The target is a DUF1541 domain-containing protein from Bacillaceae.

Target sequence: MKANKFSTSIITLAMSLGLSVYTVNAETVPGPPESKPERQNFEKMKLNHSTSKEVPEDLKVAENPTYPVNSKAVILTDHMEGMYGAVAKIEGAYTTTVYSVTYYPTTGGEPVEGHKWVIHEEIENAGEEPYKPGDVVVLDADHHEGMDGATAIIDSAVETTVYMVSYNDTETNKRVKNHKWVVESELAPYK

Starting nanobody, numbered sequentially along the chain: QVQLQESGGGLVQAGGSLRLSCAASGTIPSNYLMGWYRQAPGKEREFVATIDNGGITIYADSVKGRFTISRDNAKNTVYLQMNSLKPEDTAVYYCAVIDGVRRPVYYWGQGTQVTVSS

The predicted pose of the binder on its target:
Amino acid sequence: MKANKFSTSIITLAMSLGLSVYTVNAETVPGPPESKPERQNFEKMKLNHSTSKEVPEDLKVAENPTYPVNSKAVILTDHMEGMYGAVAKIEGAYTTTVYSVTYYPTTGGEPVEGHKWVIHEEIENAGEEPYKPGDVVVLDADHHEGMDGATAIIDSAVETTVYMVSYNDTETNKRVKNHKWVVESELAPYK
Amino acid sequence: QVQLQESGGGLVQAGGSLRLSCAASGTIPSNYLMGWYRQAPGKEREFVATIDNGGITIYADSVKGRFTISRDNAKNTVYLQMNSLKPEDTAVYYCAVIDGVRRPVYYWGQGTQVTVSS
């Protein structure tokens, strides 16, 4: 092996996700780029599209999550149009490292900057240790067209509880099933 | 094996400019990123910029607007134009070729020193 391993900055950015501290105010929370779910390379996903409940086999179920499975929470982010303010059902809660990434889409064109979120288990051939900002990875995730198999730069890394959620789109009222992923700071209690 | 040869480092006053070059030779992957990383004394190596085969670029936030990465595919050479240099840009700058197939493999240059005096 000739390549030097990028020797690791543990940038313990306390991501004070300003989201949890700053923003019950919806209008000030920027989301990732609003692209529609796009075609994916289904050979890697086997049988399922974005509506599947399937998760990576090694994904650890959260113990005592803030938002228990089958409970409701309010979404405070807009990863997709119509998401902010929706009342979500918690379909799954897991503990892992979550990343924002900037990646070169396999479909070409401009990089997708600051995509939120992919989890450690959605990185192809992931090592055991969390990745650090600046690390290059290959994505094994189908959140958007051009993502699966894309080369990406890690922007941030946080160990946290992540949630799979289902909700009604706030504009169209269509059901969004099993959306992956929303982090704990992006949710608020449902009264 | 990929061999990387950096050049262009040196001492410059704050606000000045430098241009780094890095030529890749040997067995070059058919689809690869080229990039620049830097390491200041006592700190971890950090990402600066990458460029893909098609010339599409990604920059670290700390250098956006001041640094420009470019490549000449015919020469397998990557450049980093560094403008408006600040003392915090002082570091050893490493060229990288990154073969991203399945699991990224990094090929590193020896590094070139950039020192920005105030």

Every structure and outcome here is a computed prediction, unconfirmed by experiment.

## Variant 1

Binder Asp52 to Asn in CDR2 and Val105 to Ile in CDR3: a better predicted binder. Residue 52 loses its charge but still rests against target Tyr104, while neither side chain at 105 makes a lasting contact. The pose shifts, and the backbone of binder Ile56 gains a hydrogen bond to Tyr104, which may explain the improvement. Both swaps carry forward.

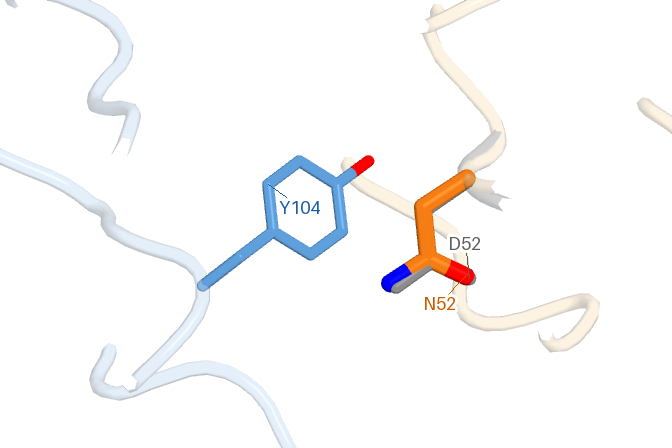
Asp52 to Asn beside target Tyr104 in the new pose, with the old side chain gray, the new one orange and the target blue. Throughout, dashed lines are the polar contacts of just the one model drawn; some don't hold up in repeat predictions, and the text doesn't count them.

## Variant 2

Swapping binder Ile58 to Asn in CDR2 should make binding far weaker. Isoleucine nestles against target Thr102, Tyr104, Pro111 and Ile153, and with asparagine no reliable complex emerges. A polar amide probably suits this largely nonpolar patch poorly. Ile58 stays.

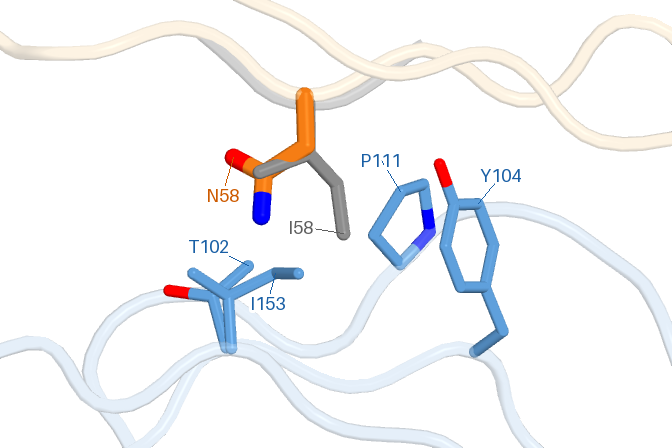
Ile58 to Asn, overlaid on the earlier pose among target Thr102, Tyr104, Pro111 and Ile153.

## Variant 3

With binder Ile56 to Ser, Ile58 to Phe, Gly100 to Leu and Val101 to Thr, much predicted affinity is lost. Both isoleucines lie against target Tyr104 and Pro111, whereas the two CDR3 residues make little or no contact. The CDR2 swaps are thus the likelier cause, though the variant has no dependable pose to inspect. All four are dropped.

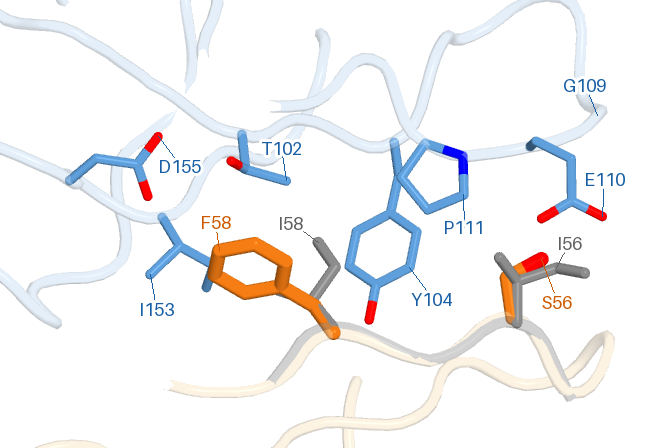
Ile58 to Phe and Ile56 to Ser, overlaid on the earlier pose near target Tyr104 and Pro111.

## Variant 4

If binder Ile58 changes to Val, the complex is expected to form far less readily. Valine is also nonpolar and branched, only one carbon smaller, yet the binder can no longer be placed with confidence. The patch around target Ile153 seems to need isoleucine's full reach, and the swap is rejected.

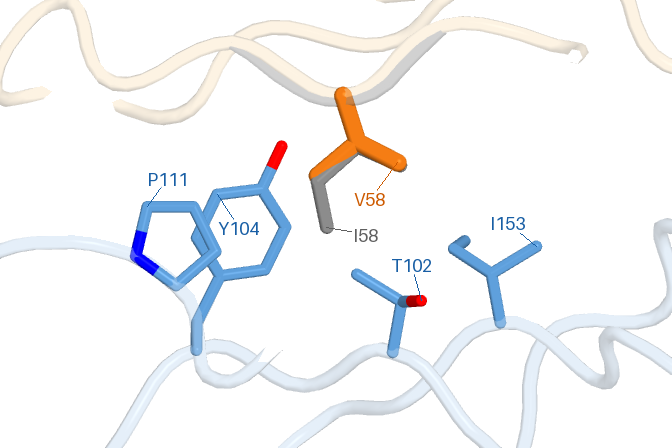
Ile58 to Val, overlaid on the earlier pose among target Thr102, Tyr104, Pro111 and Ile153.

## Variant 5

Binder Thr50 to Met in CDR2: a far worse predicted binder. Threonine hydrogen-bonds to target Tyr104 through both side chain and backbone. Methionine is longer and has no hydroxyl, either of which could explain why no clear pose remains. Thr50 stays.

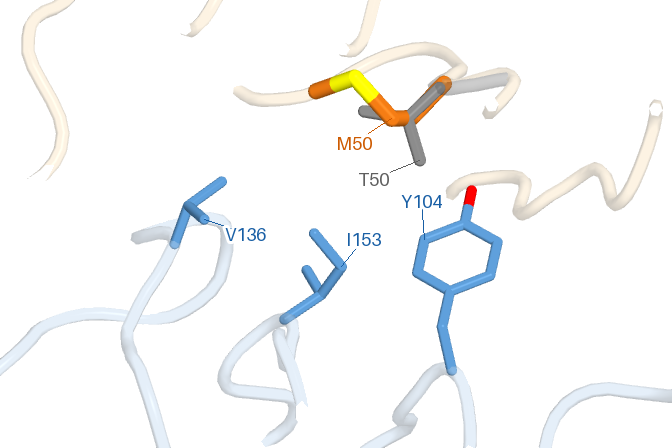
Thr50 to Met, overlaid on the earlier pose near target Tyr104, Val136 and Ile153.

## Variant 6

Swapping binder Ile58 to Tyr should weaken binding greatly. A broad ring replaces the compact group beside target Tyr104 and Pro111, leaving the docking uncertain. Together with valine, this suggests a site that tolerates neither shrinking nor enlargement. The swap is dropped.

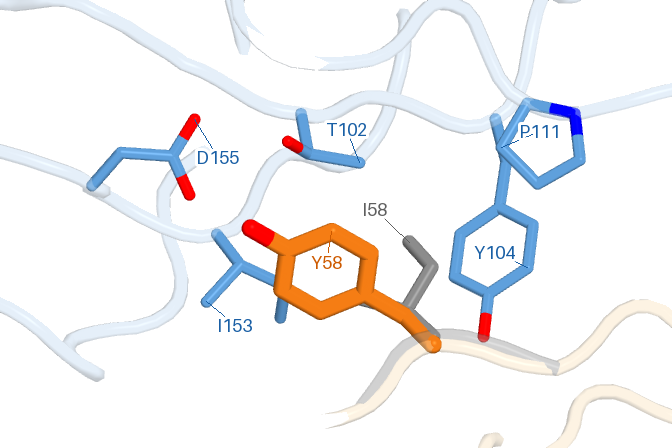
Ile58 to Tyr, overlaid on the earlier pose near target Tyr104, Pro111 and Ile153.

## Variant 7

As a result of binder Tyr106 to Pro in CDR3, predicted affinity is gained. Tyrosine leans on target Val136 and hydrogen-bonds to its backbone, while proline makes no consistent contact, so the contacts do not explain the gain. The pose shifts, perhaps because proline restricts the loop's shape. This becomes the best design so far.

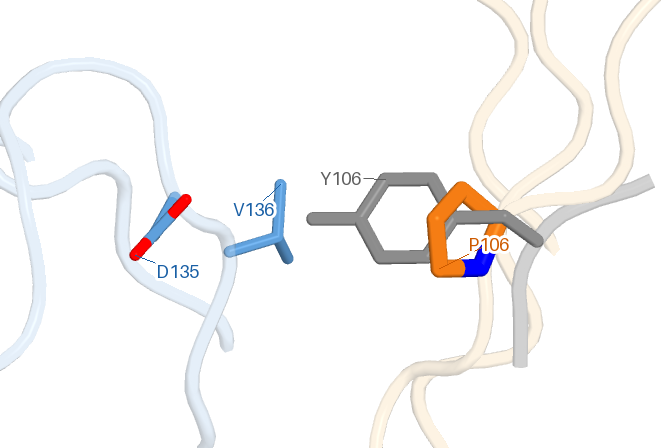
Tyr106 to Pro near target Asp135 and Val136.

## Variant 8

If the binder takes Thr50 to Leu, Ile56 to Leu, Arg102 to Met and Arg103 to Asn, the complex is predicted to form far less readily. Leu50 lacks the hydroxyl that bonds to target Tyr104, and Asn103 replaces an arginine that reaches the backbone of target Asn125. Either could matter, but the swaps are not separated and the pose is unreliable. None is kept.

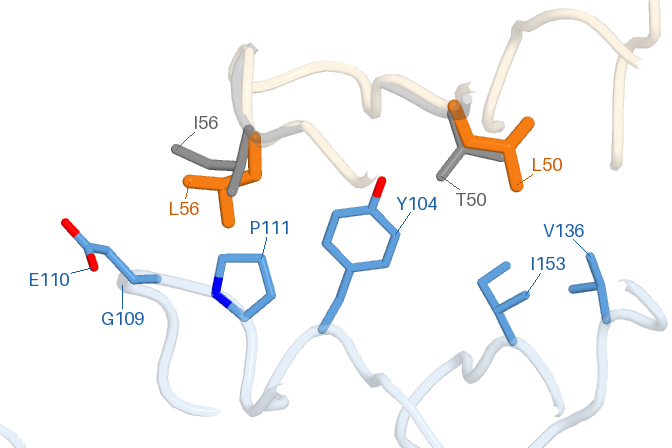
Ile56 to Leu and Thr50 to Leu, overlaid on the earlier pose near target Tyr104 and Pro111.

## Variant 9

Binder Arg102 to Lys in CDR3: essentially no change in predicted binding. Arginine only grazes target Glu124, Asn125 and Val138, whereas lysine settles against Glu124 in a salt bridge. The pose shifts, however, and binder Arg103 loses its hydrogen bond to the Asn125 backbone. Gain and loss may cancel, and Arg102 stays.

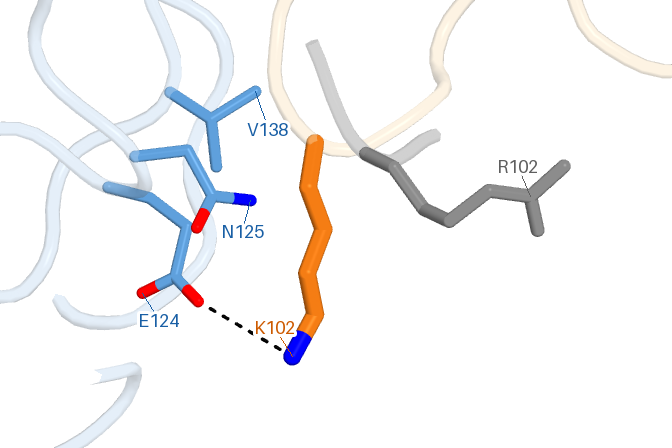
Arg102 to Lys near target Glu124, Asn125 and Val138.

## Variant 10

Adding Leu33 to Ile, Asn52 to Glu, Thr57 to Phe and Arg102 to Asn to the binder should make binding much weaker. Leu33 in CDR1 and Asn52 both sit against target Tyr104, and Thr57 brushes it. Altered branching, charge and bulk around that ring may be why no convincing complex appears. The set is discarded.

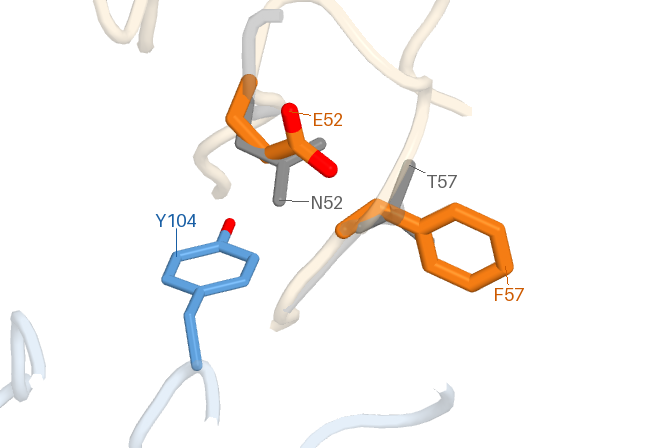
Thr57 to Phe and Asn52 to Glu, overlaid on the earlier pose beside target Tyr104.

## Variant 11

With binder Thr50 to Ile and Ile58 to Thr, predicted affinity falls sharply. The exchange removes a hydroxyl that bonds to target Tyr104 and puts a smaller, more polar residue at the patch around target Ile153. No trustworthy pose results, and either swap could be responsible. Neither is kept.

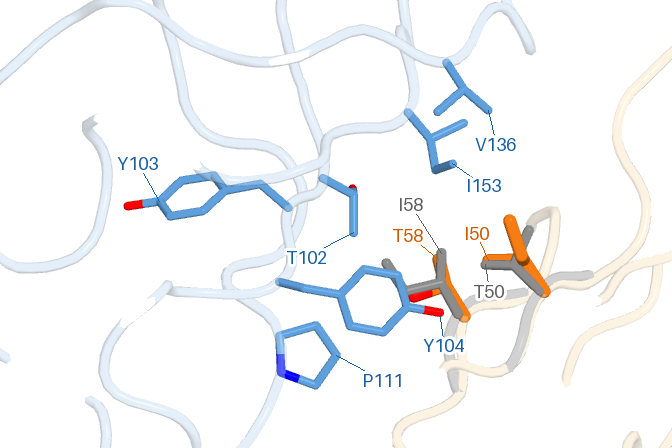
Ile58 to Thr and Thr50 to Ile, overlaid on the earlier pose near target Tyr104 and Ile153.

## Variant 12

If the binder undergoes Ile58 to Phe alone, the complex should form far less readily. Phenylalanine is thoroughly nonpolar but gives no settled pose, so shape appears to matter against target Tyr104, Pro111 and Ile153. This swap may also have been enough to spoil variant 3. Ile58 stays.

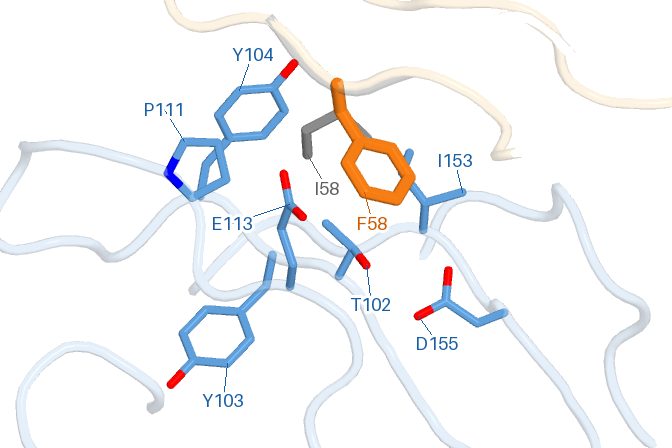
Ile58 to Phe, overlaid on the earlier pose near target Tyr104, Pro111 and Ile153.

## Variant 13

Binder Ile58 to Val, Gly100 to Tyr, Arg102 to Asn and Pro104 to Leu: a much worse predicted binder. The original proline lies along target Val136, Val137 and Val138, and the variant's contacts cannot be assigned reliably. Val58 is already damaging alone, so little can be concluded about the CDR3 swaps. All are dropped.

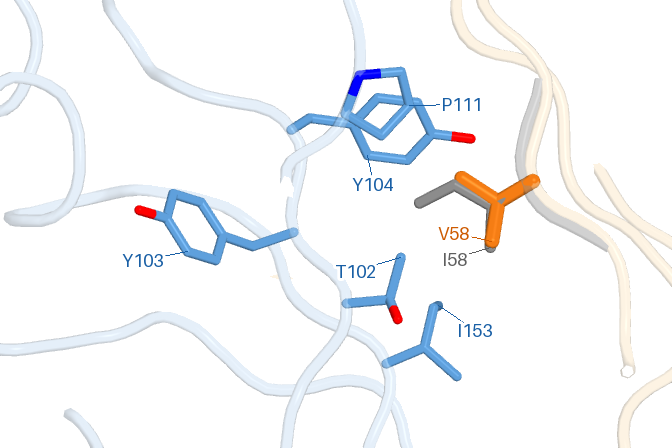
Ile58 to Val, overlaid on the earlier pose near target Thr102, Tyr104, Pro111 and Ile153.

## Variant 14

Adding Asn53 to Ser, Ile56 to Gly, Gly100 to Thr and Pro106 to Tyr to the binder should make binding tighter. In a shifted pose, Thr100 presses against target Thr151, which glycine only skims, and the restored Tyr106 regains its packing and hydrogen bond with target Val136. Gly56 gives up side-chain contact with target Tyr104 and Pro111 but keeps its backbone bond to Tyr104. Residue 53 still makes no lasting contact.

The added CDR3 contacts may help, but no swap can be credited alone, especially as proline is preferred at 106 in variant 7. All four carry forward into the best design so far.

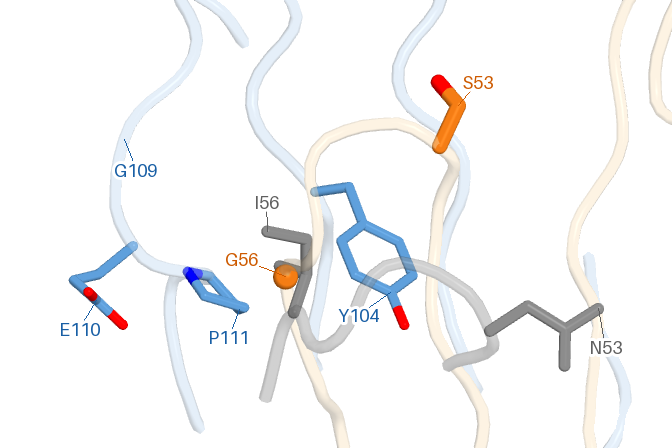
Ile56 to Gly and Asn53 to Ser, shown with target Tyr104, Gly109, Glu110 and Pro111.

## Variant 15

As a result of binder Leu33 to Ile and Ile51 to Tyr, much predicted affinity is lost. Leu33 spans target Tyr104, Val136 and Thr151, whereas Ile33 meets Tyr104 and Ile153 in a different pose. Residue 51 loses its faint contact with Tyr104. Changed branching at 33 or added bulk at 51 may reseat the binder. Neither swap is kept.

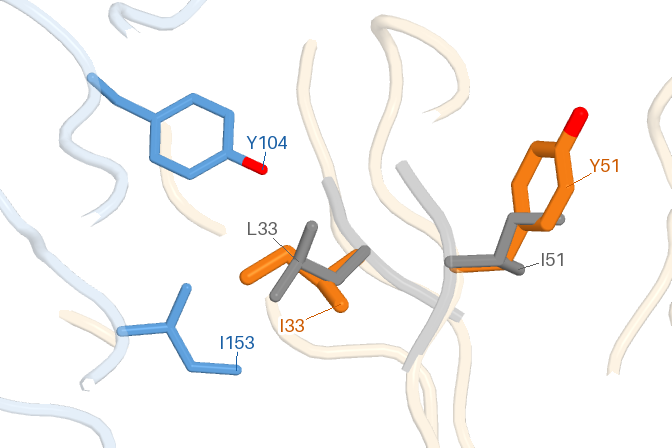
Leu33 to Ile and Ile51 to Tyr with target Tyr104 and Ile153, the old binder overlaid on the new pose.

## Variant 16

If the binder takes Thr57 to Phe and Val101 to Met, the complex is expected to form much less readily. Neither position has much contact before or after, but the pose shifts and other residues lose their hold. Binder Gly56 loses its backbone bond to target Tyr104, binder Phe47 leaves target Ile153, and binder Ile58 leaves target Tyr103. Phe57, lying between two affected residues, is the likelier cause. Both swaps are dropped.

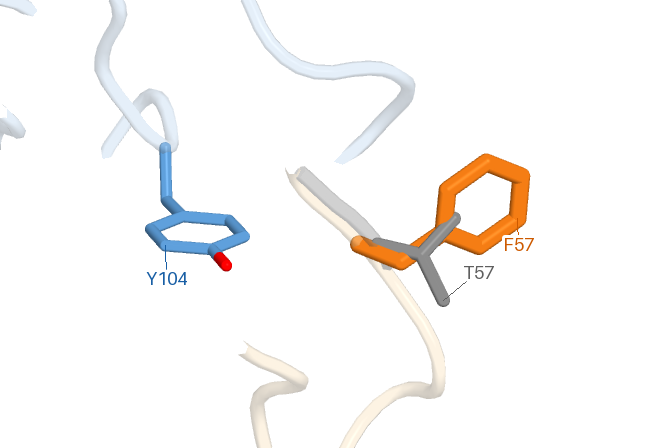
Thr57 to Phe with target Tyr104, the old binder overlaid on the new pose.

## Variant 17

Binder Ser30 to Asn, Ile58 to Pro, Ile98 to Ala and Pro104 to Arg: a far worse predicted binder. No credible pose is found. Proline may distort the backbone at 58, alanine shortens a contact with target Val136, and arginine brings charge to the target's run of valines. Their shares of the loss are unknown, and none of the four swaps is kept.

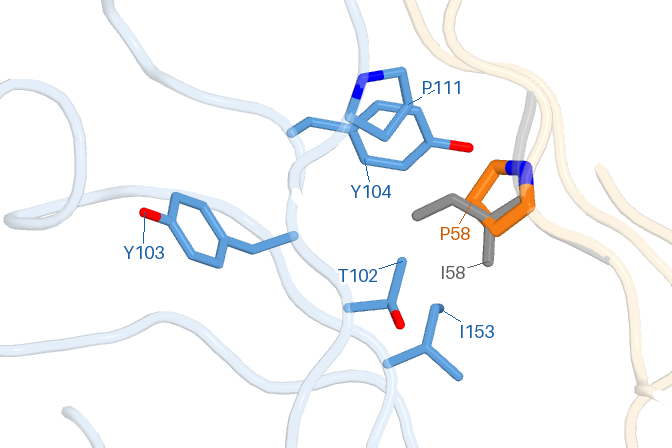
Ile58 to Pro, overlaid on the earlier pose near target Tyr104, Pro111 and Ile153.

## Final design

Variant 14 is the overall best and is predicted to bind far better than the start, with a confidently modelled interface. Its net swaps are Asp52 to Asn, Asn53 to Ser, Ile56 to Gly, Gly100 to Thr and Val105 to Ile.

Final sequence: QVQLQESGGGLVQAGGSLRLSCAASGTIPSNYLMGWYRQAPGKEREFVATINSGGGTIYADSVKGRFTISRDNAKNTVYLQMNSLKPEDTAVYYCAVIDTVRRPIYYWGQGTQVTVSS

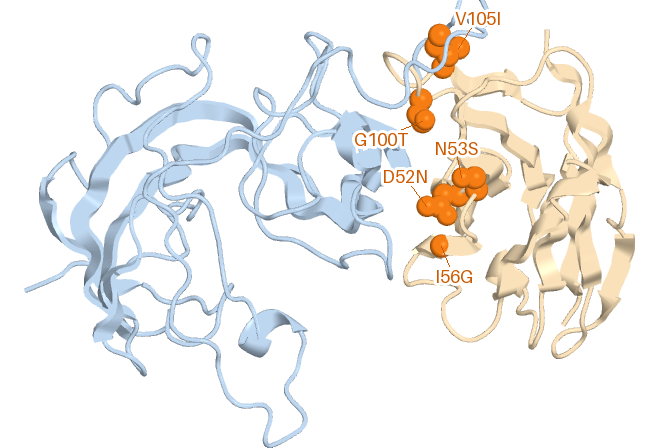
The final complex, with the target pale blue, the binder pale orange and side chains that differ from the start as orange spheres.

## What this target wants

The predictions favor a close fit around target Tyr104: nonpolar leucine at binder position 33, a small hydroxyl-bearing threonine at 50, and above all isoleucine at 58. Neutral Asn52 adjoins the ring, and position 56 can supply its backbone bond without a side chain.

In CDR3, nonpolar Ile98 and Pro104 cover the target's Val136 to Val138 stretch, and Thr100 meets target Thr151. Binder position 106 accepts tyrosine or proline depending on context, and 102 accepts arginine or lysine. In the framework, left unvaried, Tyr37 bonds to the backbone of target Gly134, Phe47 rests on target Ile153, and Glu44 and Lys64 pair with target Lys132 and Glu113.

The predictions disfavor smaller, polar or aromatic replacements at binder position 58 and larger nonpolar residues at 50. Combined swaps also argue, less firmly, against isoleucine at 33 and bulky rings at 51 or 57.